Q: The target is a HigA family addiction module antidote protein from Betaproteobacteria: MGRGVSAAVPVRARAAGPGRPRARREPVHPGYFLDSRYLKPLKLTQLALAEELGISRRRVNELIRGKRGVSPDTAVRLAAYFRTEPEFWMQLQMAWDVHQAMKALK

The starting minibinder is: QSFPALARILKRLALAGDPEGFREFMEQVMESESPSTVRMLLAHSAAYFEYFAPNGDEAFEEIIEEFEEELEELEEEEEQ

This is the structural model for those sequences.
Amino acid sequence: MGRGVSAAVPVRARAAGPGRPRARREPVHPGYFLDSRYLKPLKLTQLALAEELGISRRRVNELIRGKRGVSPDTAVRLAAYFRTEPEFWMQLQMAWDVHQAMKALK
Amino acid sequence: QSFPALARILKRLALAGDPEGFREFMEQVMESESPSTVRMLLAHSAAYFEYFAPNGDEAFEEIIEEFEEELEELEEEEEQ
């Protein structure tokens, strides 16, 4: 997959190597997904999200800034509001945690 | 359970690497679902493809951007 931003096909950085989990992109903190893929496109503020989830604005801010992970309690609240599966949020957190642990081994 | 079913279709399309199927699915959704449902489904699509699509996800991202722009144009027209 040759790159630059190419006409038909892509950049990424590499081709997924065979045999590696999710070789294409590094996992990001789930708070980044929450902010970039939900709050911003849906035009929700952190305060509004905190009110809808029934948690403090500080907890939302820490999650968005990557200072706090998604707990099962938060995953269930996010799933109820955004109409996702709770497992979706826990899978994002698991991928992040494994990635951090792998980095620590190197 | 219609939204969870829609989300499962997205996961399957991401795992299969099928951008044409995703485009066709989103065309149907744009015609049949409310703007708020479409916007939430686009948010899910972006997250799912970023996480689950192991290789050629620029095509998915381009399709997502296309529908996000279309949805914003529709929302702007409604505000006028």

A: Nothing here is measured in a lab; the structures and the effects are all computed predictions.

Q: What does E58D, in the binder's fourth helix, do in round 1?

A: Its predicted effect is neutral. The acidic side chain gets shorter, but neither version can be placed reliably on the target. The starting sequence remains the working design.

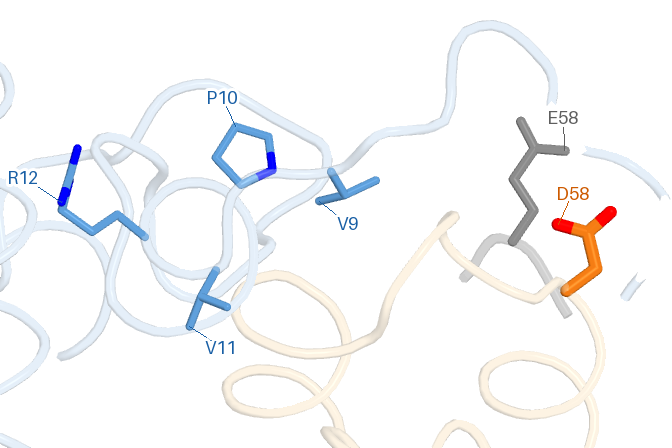
E58D is shown with the old side chain gray, the new one orange, and target V9, P10, V11 and R12 blue. Only one of the repeated predictions is pictured each time, with dashes for its possible hydrogen bonds; some don't hold up in repeat predictions, and the text doesn't count them.

Q: And E58A, at the same position?

A: Again the prediction is essentially unchanged. Removing the charge leaves the binder's placement just as uncertain, so E58 stays.

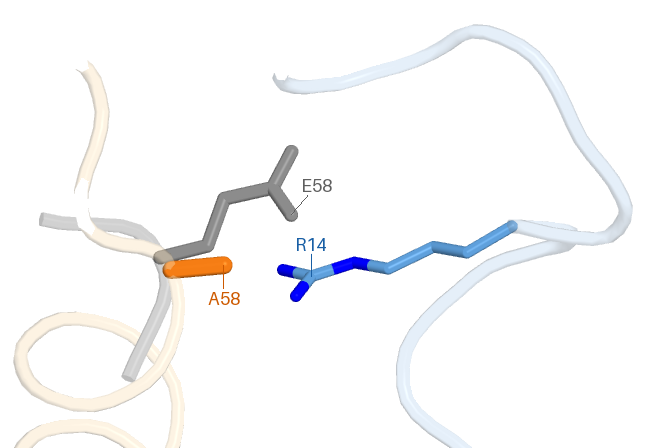
E58A is shown with target R14, the old binder overlaid on the new pose.

Q: Round 3 is E75F, further along that helix. How does it fare?

A: The predicted effect is negative, and it is dropped. An aromatic ring replaces an acid, but there are no trustworthy contacts to explain the decline.

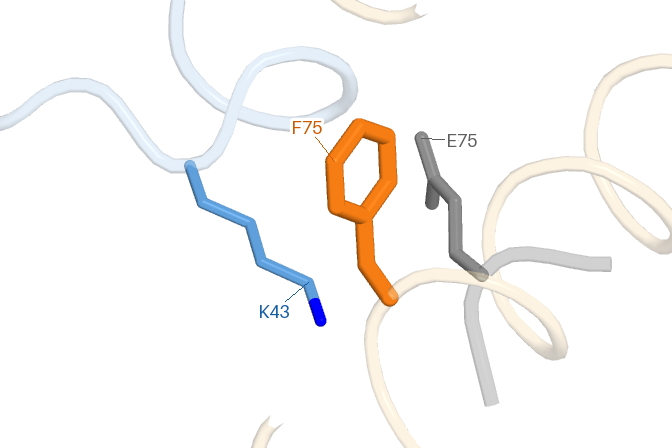
E75F is shown with target K43.

Q: What about H44N, in the third helix?

A: This has a large positive predicted effect and joins the working design. The binder now adopts a well-defined position, with its N44 lying against target Y38 and hydrogen bonding to both Y38 and the backbone of target F82. The small amide plausibly reaches these partners with a geometry that histidine's ring cannot match.

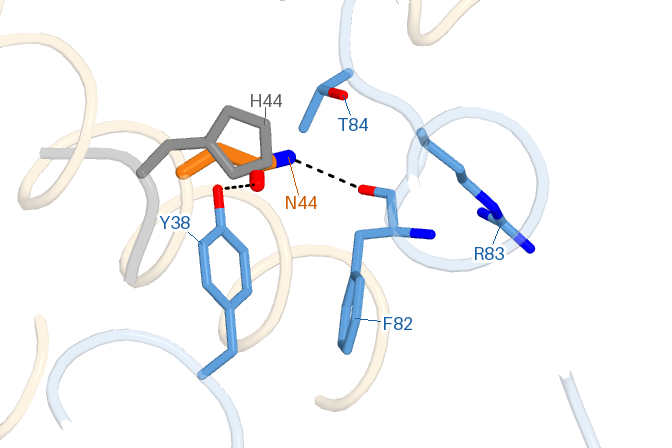
H44N is shown with target Y38, F82, R83 and T84.

Q: How does F25T, in the second helix, compare with that design?

A: It is strongly negative in the prediction, so F25 stays. Binder F25 has no consistent contact with the target, yet with threonine the placement becomes uncertain. The ring may support the binder's own core, which a small polar residue would fill poorly.

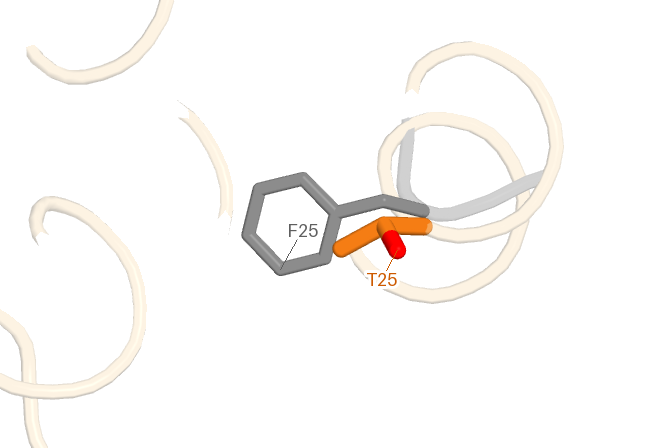
F25T is overlaid on the earlier pose, with no target residue near enough to draw.

Q: Round 6 changes the first and third helices with P4Y/A43Y. What happens?

A: The pair has a large negative predicted effect and is discarded. Binder P4 has no regular target partner, while A43 nestles against target Y38 and L42; with both tyrosines, no reliable complex emerges. Crowding at position 43 is a reasonable guess, but neither mutation is tried alone.

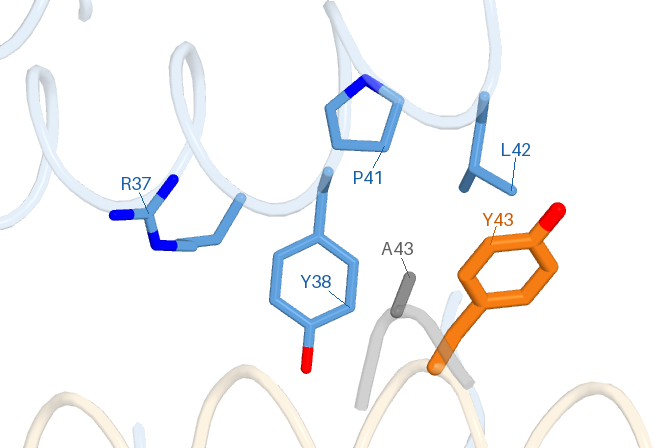
A43Y is shown with target R37, Y38, P41 and L42.

Q: And E50D, in the third helix?

A: The prediction comes out about even, so the working design is unchanged. Binder E50 rests against target F33 and forms a salt bridge with target R37. Aspartate preserves both and also lies against R37, suggesting that either acid can reach the positive charge.

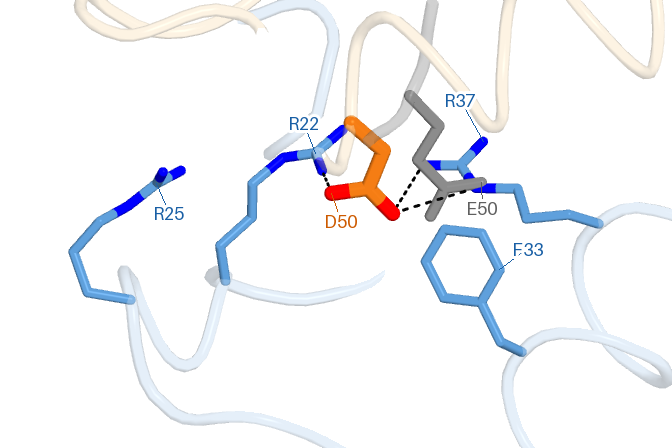
E50D is shown with target R22, R25, F33 and R37.

Q: What does A47W do, one turn back along the helix?

A: Its predicted effect is sharply negative, and alanine stays. Binder A47 is tucked among target F33, R37, Y38 and F88, whereas the tryptophan variant has no dependable placement. A space that suits a methyl group probably cannot take a double ring.

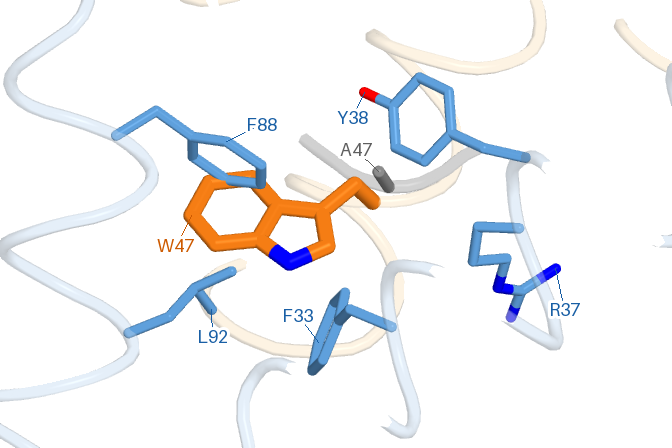
A47W is overlaid on the earlier pose, with target F33, R37, Y38, F88 and L92.

Q: Round 9 is D57E, in the fourth helix. What is the result?

A: The predicted effect is neutral, and it is not kept. Binder D57 has no lasting target contact, while the longer glutamate reaches target R22 for a salt bridge. Elsewhere, binder Y51 gains target F33 and binder M40 loses target L42. These changes may offset one another, or the new bridge may be worth little.

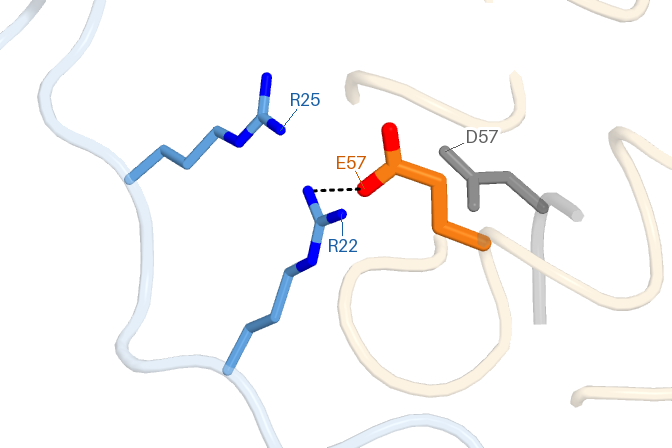
D57E is shown with target R22 and R25.

Q: What about A47F?

A: It is strongly negative in the prediction and is set aside. Alanine's fit among target F33, R37, Y38 and F88 again gives way to an uncertain placement. Both aromatic substitutions suggest a size limit here, however aromatic the neighbors are.

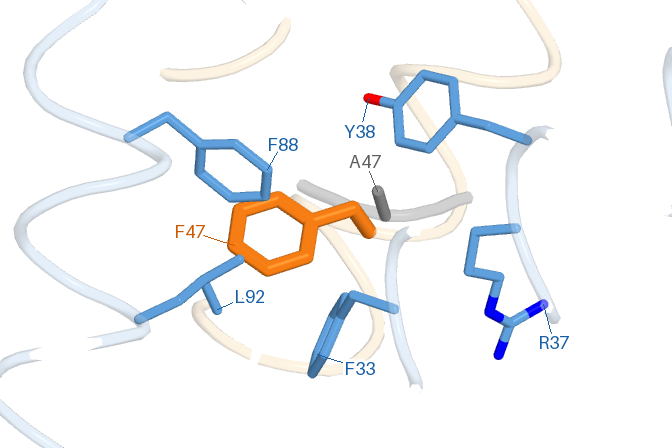
A47F is overlaid on the earlier pose, with target F33, R37, Y38, F88 and L92.

Q: How does M40L, early in the third helix, fare?

A: There is little predicted change, so methionine remains. Binder M40 touches target L42 and F82; leucine keeps F82 and exchanges L42 for R83, while binder Y51 picks up target F33. A hydrophobic side chain of similar size seems to serve about as well.

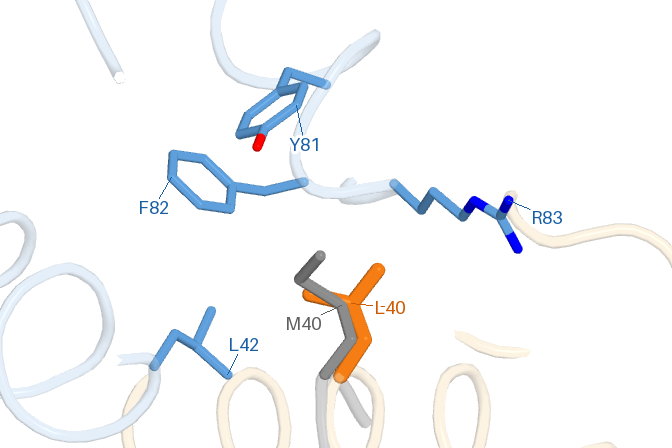
M40L is shown with target L42, Y81, F82 and R83.

Q: Round 12 combines A43V/E50D. What follows?

A: The predicted effect is positive, and both enter the working design. Binder V43 meets target Y38 and L42, as alanine does, and D50 keeps the bridge to target R37 while leaning on it instead of F33. The binder shifts: its T37 gains a hydrogen bond to target R83, while its A46 and A47 lose target R37 and F88, respectively.

Since E50D alone is neutral, valine filling the hydrophobic space better is a likely explanation. A43V is never tried alone, though, so the gain could need both.

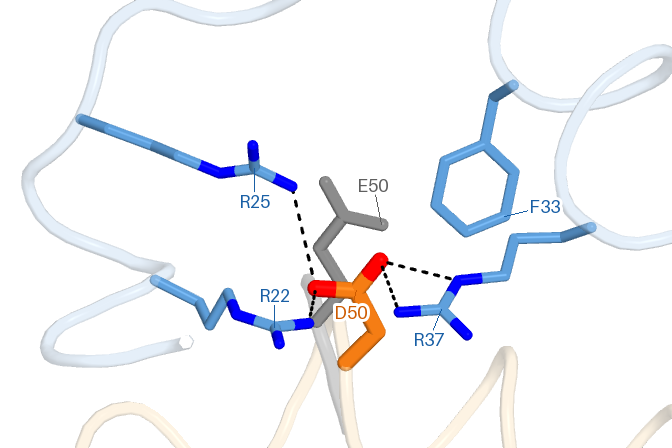
E50D is shown with target R22, R25, F33 and R37.

Q: What does M40V do on that background?

A: It has a negative predicted effect and is dropped. Binder M40 now spans target L42, F82 and R83, but valine retains only R83 as the binder moves. Given that leucine is tolerated earlier, valine may simply be too short.

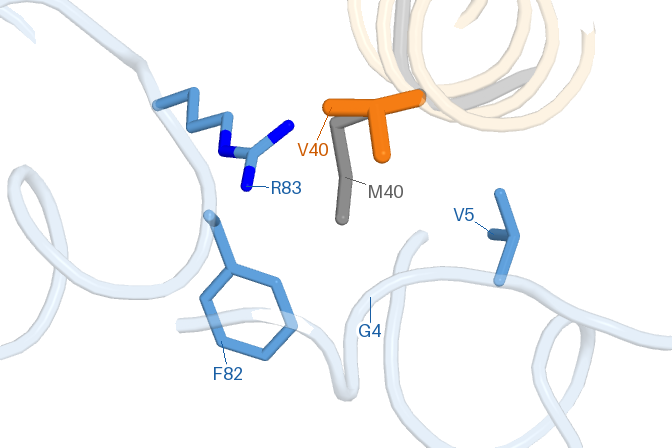
M40V is shown with target G4, V5, F82 and R83, the old binder overlaid on the new pose.

Q: And P19A/N55G, in the second helix and a loop?

A: Together they are negative in the prediction, and neither is kept. Binder position 19 has no persistent target contact either way, and glycine removes N55's faint brush with target R20. The binder repositions, its Y51 gaining target F33, its A7 and Y48 losing target T84, and its T37 losing the bond to target R83. Altered backbone flexibility could be responsible, but the two mutations cannot be separated.

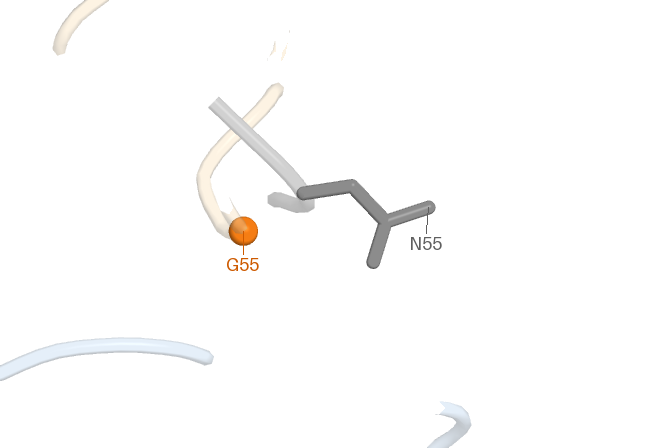
N55G is shown with the old binder overlaid on the new pose and no target residue near enough to draw.

Q: Round 15 is Y51F, in the third helix. How does it do?

A: The effect is predicted to be positive, and the working design takes it up. Binder Y51 lies against target F88, Q91 and L92; phenylalanine keeps these and adds F33 and A95. As the binder shifts, its K11 gains a hydrogen bond to target Q91 and its T37 loses the one to target R83. Removing the hydroxyl probably lets the ring settle better into this largely nonpolar patch.

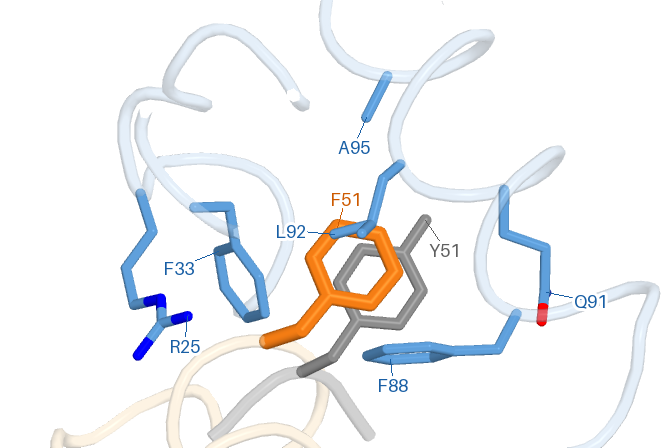
Y51F is shown with target R25, F33, F88, Q91, L92 and A95.

Q: What about D57N?

A: The predicted effect is neutral, so D57 stays. Aspartate has no regular target partner, and asparagine only grazes target R37. Together with D57E, this suggests that neither charge nor exact length matters much here.

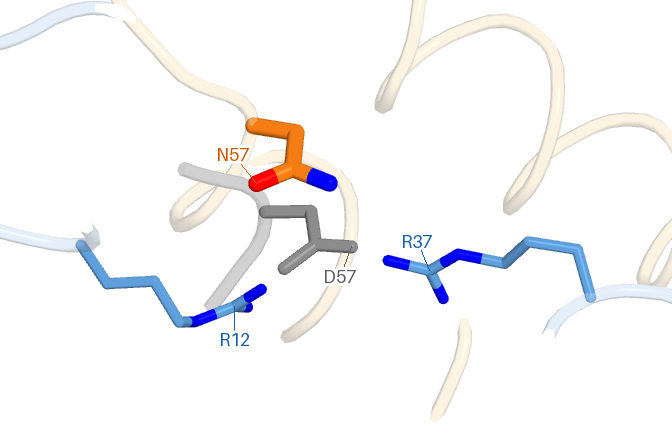
D57N is shown with target R12 and R37.

Q: What does F49A/F51A do in the third helix?

A: The pair's predicted effect is negative, and both rings are retained. Binder position 49 has no consistent target contact before or after. At 51, alanine keeps target F33 but gives up F88, Q91, L92 and A95. Binder A7 and R8 also lose their packing against target T84 and E85, and binder K11 its bond to target Q91. Losing the F51 ring is the visible suspect, although F49A could also disturb the binder's fold.

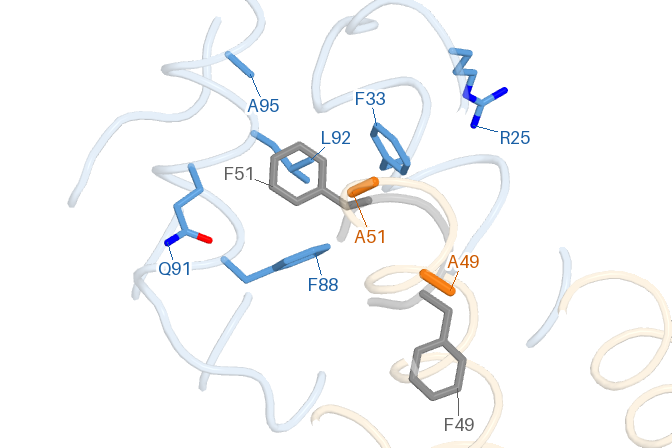
F49A/F51A is shown with target R25, F33, F88, Q91, L92 and A95.

Q: Which design is best overall?

A: The one carrying A43V/H44N/E50D/Y51F, which is predicted to be far better than the start and has a confidently modelled interface: QSFPALARILKRLALAGDPEGFREFMEQVMESESPSTVRMLLVNSAAYFDFFAPNGDEAFEEIIEEFEEELEELEEEEEQ

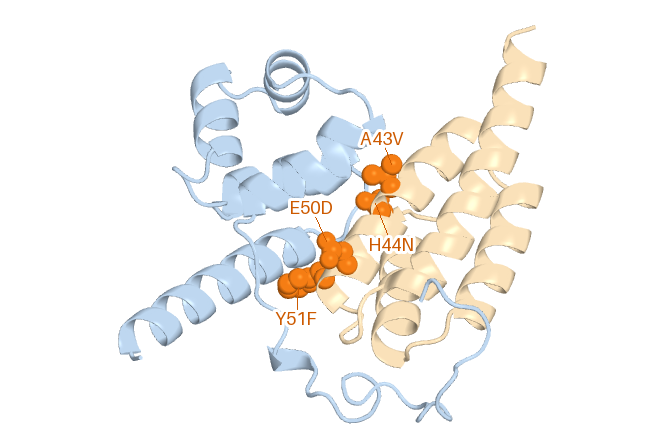
The whole final complex is shown with the target pale blue, the binder pale orange, and side chains that differ from the start as orange spheres.

Q: What does this target want from a binder?

A: The predictions favor an interface carried by the binder's third helix. They favor asparagine at 44, hydrogen bonding to target Y38 and the backbone of F82 and R83, and phenylalanine at 51, covering the patch around target F33, F88 and L92. Position 47 suits a tiny side chain, 43 a modest hydrophobic one such as valine, and 40 a longer one such as methionine or leucine. An acid at 50 pairs with target R37 and, in the best design, R25.

Around these, binder Y48 and F52 lie against target F88, and binder R39 against target L42. The first helix adds support, with F3 and A7 meeting target R83 and T84, R8 forming a salt bridge with target E85, and K11 bonding to target Q91.

The predictions disfavor histidine at 44, aromatic bulk at 47 and possibly 43, and valine at 40. They also argue for keeping binder F25, a reminder that a residue can matter without steadily touching the target.